Minibinder design against a Burkholderiaceae lytic transglycosylase domain-containing protein

Target sequence: MMPVDFAMLAQQCAPAVYPTTLQALVKAESGFNPFAIGVVGGHLVRQPRNRDEAVATVRALEAAGWNYSMGLAQVNRANLRVYGLTPETAFDPCANLRAGGAILTDCYTRAAAGGRVPQDAVRAALSCYYSGNFTRGFKPDVGGTSYVQRVAANVPDSEASAAVVPPIAVVPEGKAPVVHTASRAVVRPARVRRADDSVSTDSGADHTQQVNHHPAWDALGDF

Starting binder sequence: DNSLKSFLKKSKNPKLQRFKDVYKKYHGEDYLDSDYFQMAFMFFLAAYSQGGEDAAEELADKLKEYFDDIDEDMLKELLEILKD

Co-folded model of the target and the binder:
Amino acid sequence: MMPVDFAMLAQQCAPAVYPTTLQALVKAESGFNPFAIGVVGGHLVRQPRNRDEAVATVRALEAAGWNYSMGLAQVNRANLRVYGLTPETAFDPCANLRAGGAILTDCYTRAAAGGRVPQDAVRAALSCYYSGNFTRGFKPDVGGTSYVQRVAANVPDSEASAAVVPPIAVVPEGKAPVVHTASRAVVRPARVRRADDSVSTDSGADHTQQVNHHPAWDALGDF
Amino acid sequence: DNSLKSFLKKSKNPKLQRFKDVYKKYHGEDYLDSDYFQMAFMFFLAAYSQGGEDAAEELADKLKEYFDDIDEDMLKELLEILKD
């Protein structure tokens, strides 16, 4: 029997993204509340419990000039139209996951174009999703953990084991990921993975996500 | 097609069908259009992904956090689905 879990939903709604990665991201972003709203520079006194409350709240936030993010994957207001959402459909679980998956895929494509090996490109893509750049997601938030750490911590144990031993990367003809350099060290913590994401050329229009240090379901920033 | 409702209509998973049947028993006919169902279903999928004894407690806590009027018998039936 096929398992019924969030990864199954993620695979069907956003097939371009590894379903366990999207599940881990959603846990960090909304705690699985499909009506969640995150506010940059503030927080709601409580989270919405239905679509009518969520849409009414979004309309009020927009009229007051707030920056906010919506739904399971916390899709930012600036990304709604570009990724085919309205305020109403942003709170549909499947439509929201599809948009969040598309944003993450766009981030991954840019991270990989910088010559990163796939594992590093995924981590940089998460930083890009969080903040629009390849560096902020690695820096600790108020709670002492980084966004990339929090998402990685949400990967199931069986997937975490697989993620620890990555497959050998295939390099496309004509472009070598210089950062990888084919190191053969038995212990692989390479400083390169941690230190140099700031060299990203993603300094253009930052439309992917806005920084929200406190996800909507964690108004006090405990995660 | 790109909605949770479309996903629910296409799925034939027995545990998903049990969840829908329990929800319909306590909340009636139009459960697929219900925001309440949508939120409860997300928490159920999250709890199922986690597994174990903590999954049941987390589901119960999440449902009680957002829903003041959770029927205790309904909660018990949902928790039985997680255990199977």

All structures and effects on binding are estimates from structure prediction, and none has been measured.

Step 1. The edits are S3F, Q38E and M39Q. Binder S3 grazes target D92 and C94, Q38 hydrogen-bonds to target R51 and the F91 backbone while lying against P34, F35 and P93, and M39 contacts target P34, F35 and R49. With these edits in place, the target is predicted to be engaged far worse than by the starting design, which remains the template. No reliable pose emerges. Added charge and polarity beside nonpolar target rings may be responsible.

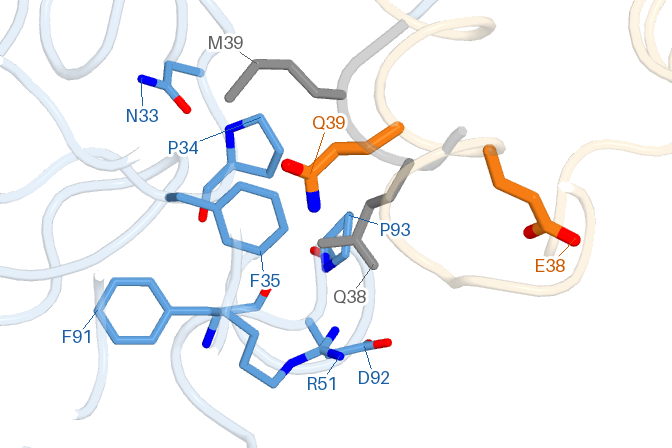
M39Q and Q38E overlaid on the template pose near target P34, F35, R51 and P93, with old side chains gray, new ones orange and target residues blue. In every panel, a dashed line is a polar contact in that particular model; only those that persist from model to model count as bonds in the text.

Step 2. F7S, P14M and E65D alter binder residues that respectively touch target M8, L9 and Q12, rest on target M1, and skim target R49. If they are made, binding is likely to be far poorer, so the template stays. The variant cannot be placed with confidence. Serine offers little of phenylalanine's nonpolar surface, a plausible but unisolated cause.

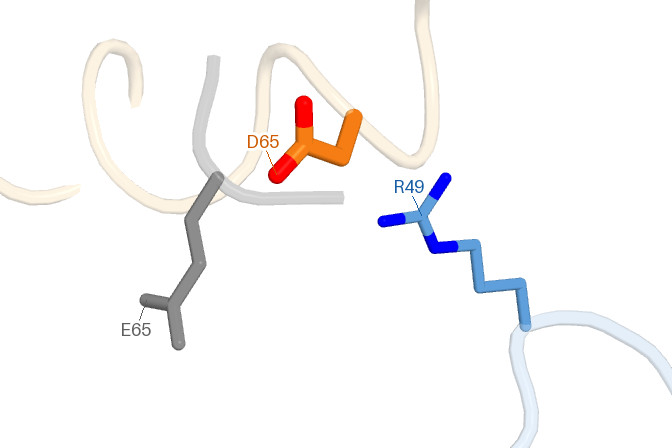
E65D overlaid on the template pose beside target R49.

Step 3. M42Y is combined with E65D. Binder M42, in helix 3, sits among target L9, P34, L72 and P93, whereas E65 is marginal to target R49. Judged against the template, the pair confers greatly diminished predicted binding and is dropped. The binding geometry is unresolved. A rigid ring with a hydroxyl may fit this hydrophobic site less well than flexible methionine.

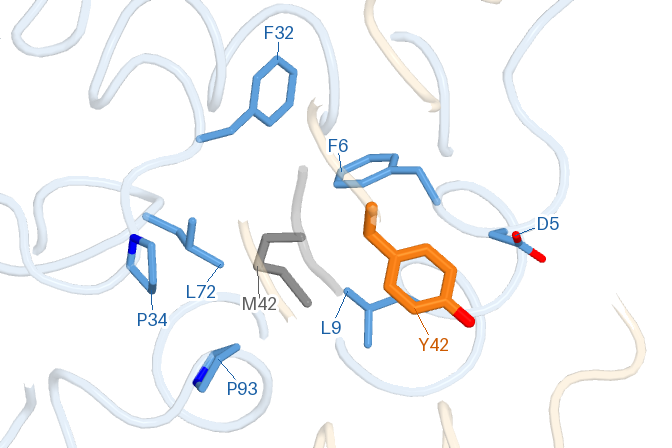
M42Y with target F6, L9, P34, L72 and P93.

Step 4. The edits are D35Y, S49N and Y66T. Binder D35 forms a salt bridge and a hydrogen bond with target R51 and touches F35 and N50. Binder S49 hydrogen-bonds to the target F6 backbone, and Y66 to target N33 and R49. As a variant of the template, this design is expected to be a much weaker binder and is not kept. It has no dependable pose. Disturbing several polar contacts together could explain the loss.

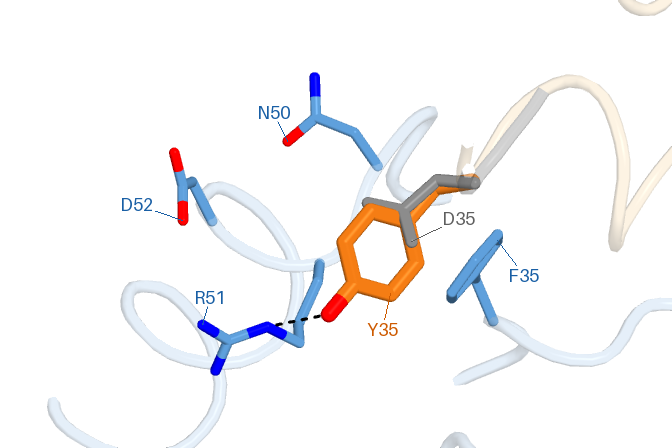
D35Y beside target F35, N50, R51 and D52.

Step 5. L4T and F7H in helix 1 accompany E65Y. Binder L4 rests on target P93 and hydrogen-bonds to D92 through its backbone, F7 covers target M8, L9 and Q12, and E65 brushes target R49. With these edits in place, modelled engagement is worse than the template's, and they are discarded. Neither T4 nor H7 keeps a steady contact, and Y65 remains marginal. Binder L45 also loses target V4 and L9. New contacts from binder Y36 and E58 apparently cannot offset the lost hydrophobic packing.

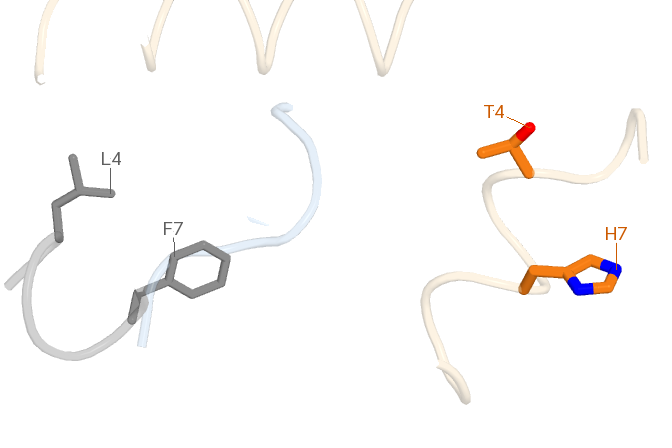
F7H and L4T with the old binder overlaid on the new pose, and no target residue close enough to draw.

Step 6. D35P and F43V replace the binder aspartate paired with target R51 and the ring lying against target F32 and N33. If both are made, binding is likely to be far poorer, and the template is unchanged. No trustworthy pose is found. Proline removes the charge and may distort helix 3, while valine has less reach than phenylalanine.

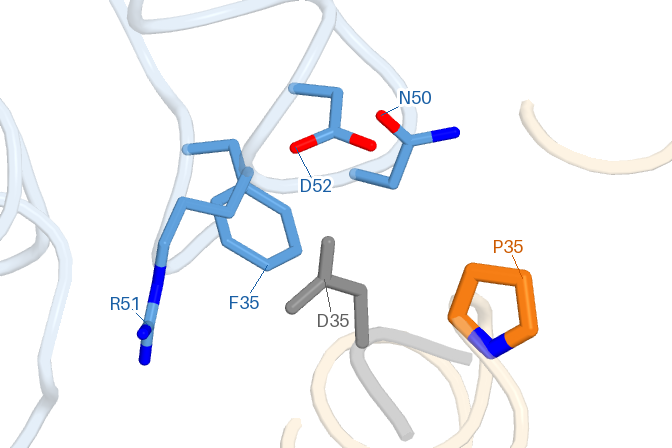
D35P beside target F35, N50, R51 and D52.

Step 7. The edits are Q38N, M42L and E65L. Binder Q38 hydrogen-bonds to target R51 and F91, M42 occupies the site between target L9, P34, L72 and P93, and E65 lies at the edge of target R49. Judged against the template, the set confers sharply diminished computed binding and is rejected. Its placement is uncertain. Although the first two edits are conservative, shorter asparagine and branched leucine may miss a fit that depends on length and shape.

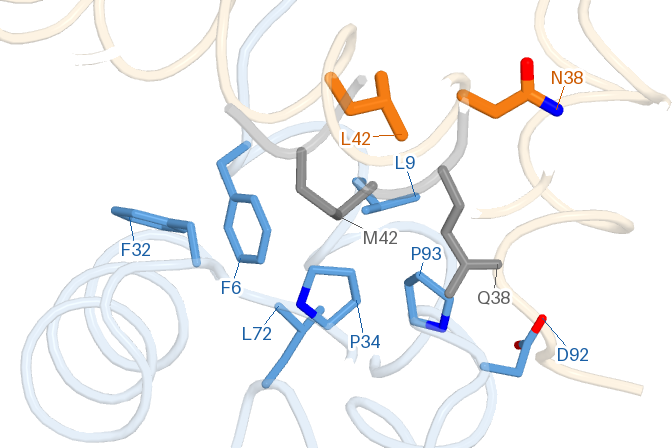
M42L and Q38N overlaid on the template pose near target L9, P34, L72 and P93.

Step 8. L4V and L45E change the binder leucine next to target D92 and P93 and the one against target V4, D5, F6 and L9. This variant of the template is predicted to be a far weaker binder and is set aside. The prediction settles on no clear pose. Glutamate among nonpolar side chains and near target D5 is a likely liability, though L4V may contribute.

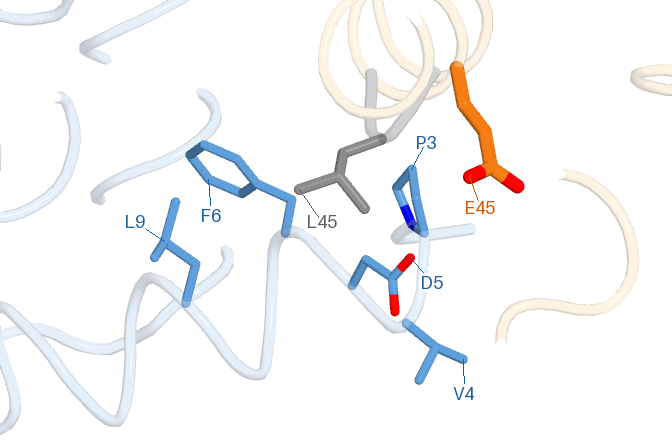
L45E with target P3, V4, D5, F6 and L9.

Step 9. The edits are L16I, Q50E and D68P. Binder L16 only brushes target V4, Q50 has no steady contact, and D68 forms a loop salt bridge with target R49. With these edits in place, the target is predicted to be engaged better, and the variant becomes the template. I16 now lies against target V4, and E50 forms a salt bridge with target K27, while P68 makes no lasting contact. The added packing and new charge pair probably outweigh the lost bridge, but their shares cannot be separated.

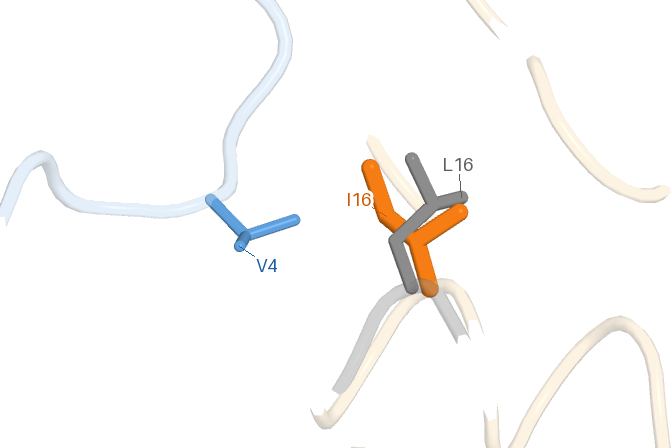
L16I beside target V4.

Step 10. L4E and Q38D put acids at binder positions that both touch target P93, with L4 also bonded to target D92 and Q38 to R51 and F91. If they are made, binding is likely to be far poorer, so the step 9 template stands. The pose shifts, E4 merely grazes target C94, and D38 trades glutamine's contacts for a salt bridge with target R51. Binder L45 and S49 lose hydrogen bonds to target F6 and Q23. The charge pair seems a poor substitute for the original fit around target P93.

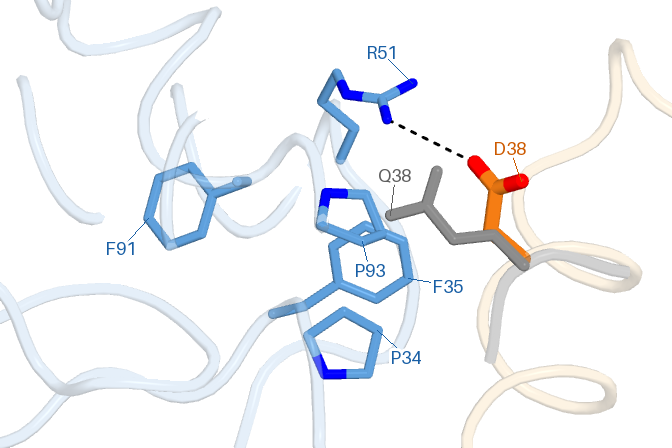
Q38D with target P34, F35, R51, F91 and P93.

Step 11. The edits are D35K, M42Q and Y48K. Binder D35 pairs with target R51, M42 fills the hydrophobic site by target L72, and Y48 lies over target V4 and D5. Judged against the template, they confer much diminished predicted binding and are not retained. No convincing pose results. K35 could repel target R51, and glutamine, though similar to methionine in length, would bring an amide into nonpolar surroundings.

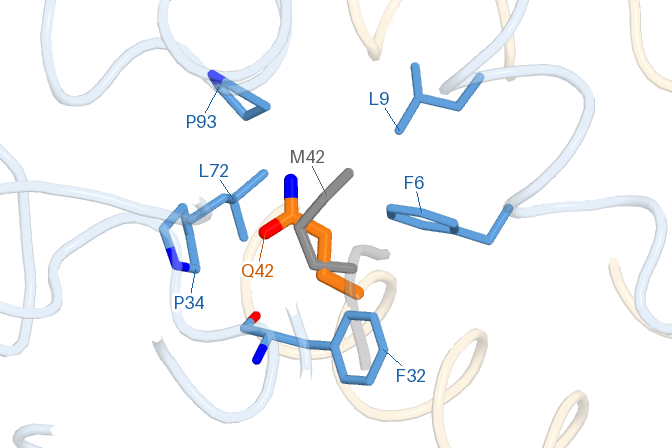
M42Q with target F6, L9, P34, L72 and P93.

Step 12. L4I and F7I affect helix 1, where binder L4 meets target D92 and P93 and F7 meets target L9 and Q12. As a variant of the template, the double edit is expected to be a weaker binder and is not adopted. I4 touches target L9 and P93 without the backbone bond to D92, and I7 touches target M8 and L9 but not Q12. Binder M42 gains packing, while D35 loses its salt bridge and Q38 its contact with target P34. As in step 5, the original side-chain shapes appear preferable, here even over other hydrophobic ones.

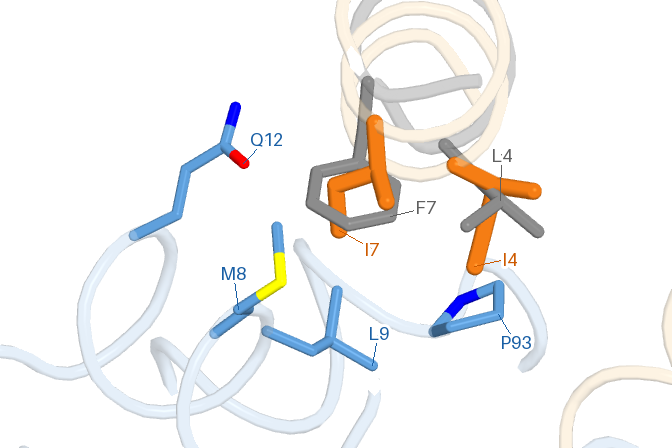
F7I and L4I near target M8, L9, Q12 and P93, with the old binder overlaid on the new pose.

Step 13. S3F is paired with N13D. Binder S3 scarcely reaches target D92 and C94, and loop residue N13 rests on target V4. With both in place, modelled engagement is better, and this design becomes the template. F3 packs against target L9, C13 and C94, while D13 touches target M1 and V4 and hydrogen-bonds to the V4 backbone. Binder F7, S11 and Y48 gain contacts at target P3 and V4. This broader coverage probably compensates for losing the bond from binder L4 to target D92 and the salt bridge from D35 to target R51. The result suggests that the loss in step 1 came from Q38E, M39Q or both.

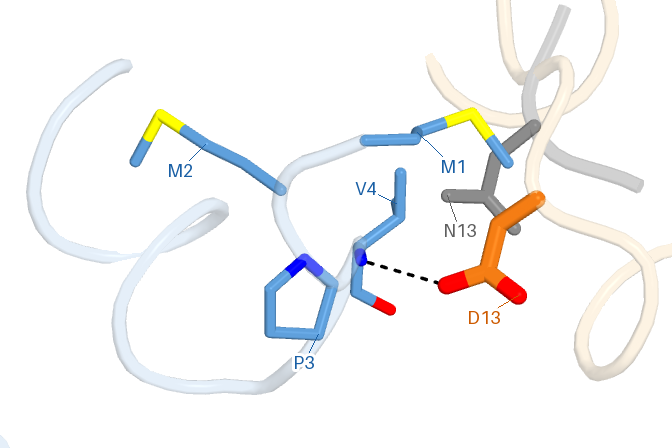
N13D beside target M1, M2, P3 and V4.

Step 14. The edits are N2S, H27E and A46G. Binder N2 and H27 have no steady target contact, while A46 sits against target F32. If these are made, binding is likely to be far poorer, and the step 13 template is kept. S2 and E27 remain out of contact, and G46 only skims target F6 and F32. Binder L45, Y48 and S49 lose contacts with target F6, P3 and Q23 respectively, although S49 gains a bond to the F6 backbone. Glycine may both leave a gap and loosen helix 3.

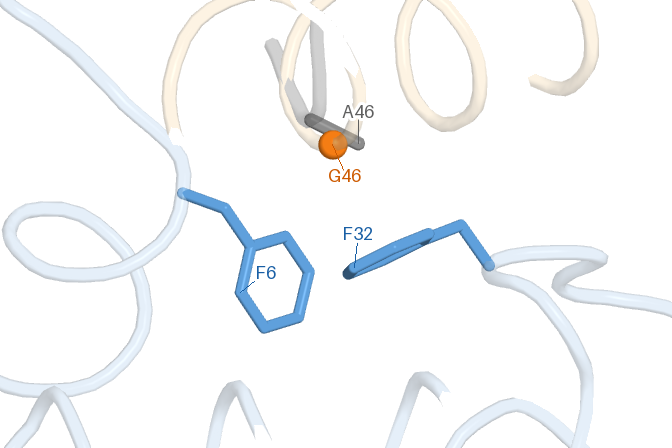
A46G beside target F6 and F32.

Step 15. The edits are K12R, M39I and E50R. Binder K12 brushes target M1, M39 lies across target P34, F35 and R49, and E50 pairs with target K27. Judged against the template, they confer greatly diminished predicted binding and are dropped. The pose is indeterminate. Arginine would put like charge opposite target K27, and isoleucine may lack methionine's reach.

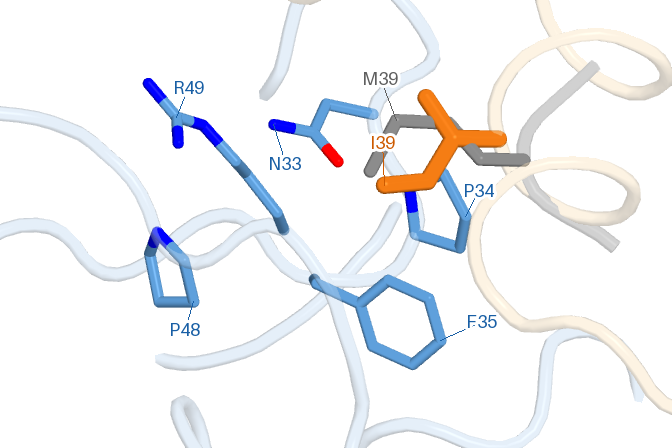
M39I with target N33, P34, F35, P48 and R49.

The best design is that of step 13, which carries S3F, N13D, L16I, Q50E and D68P and is predicted to bind far better than the start, with a confidently modelled interface.

Final binder sequence: DNFLKSFLKKSKDPKIQRFKDVYKKYHGEDYLDSDYFQMAFMFFLAAYSEGGEDAAEELADKLKEYFPDIDEDMLKELLEILKD

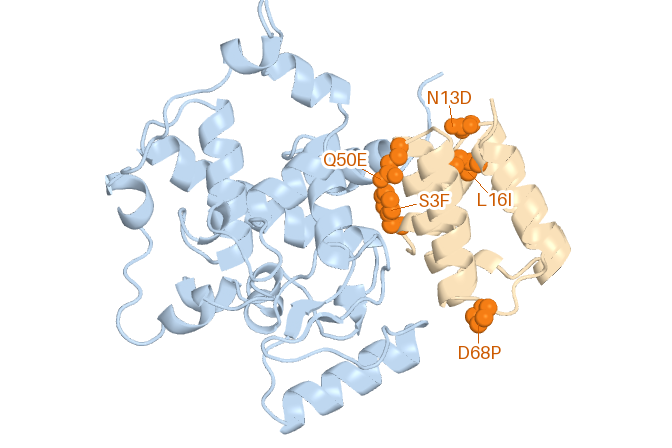
The final complex, with the target pale blue, the binder pale orange and side chains that differ from the start as orange spheres.

Because edits were always combined, preferences at single positions are inferences. The predictions favor a largely nonpolar face on binder helix 3: flexible methionines at 39 and 42 around target P34, F43 and small A46 against target F32, and L45 and Y48 along target P3 to F6. They also favor aromatic rings at binder 3 and 7 around target L9, leucine at 4, and D13 and I16 at target V4.

The favored polar contacts join binder D35 to target R51, Q38 to the target F91 backbone, S49 to target Q23, Y66 to target N33, and the acids E50 and E58 to target K27. The salt bridge from binder 68 appears dispensable. The predictions argue against polar or charged replacements at hydrophobic positions, positive charge at binder 35 or 50, a shortened or acidic residue at 38, and glycine or proline at the helix 3 contacts.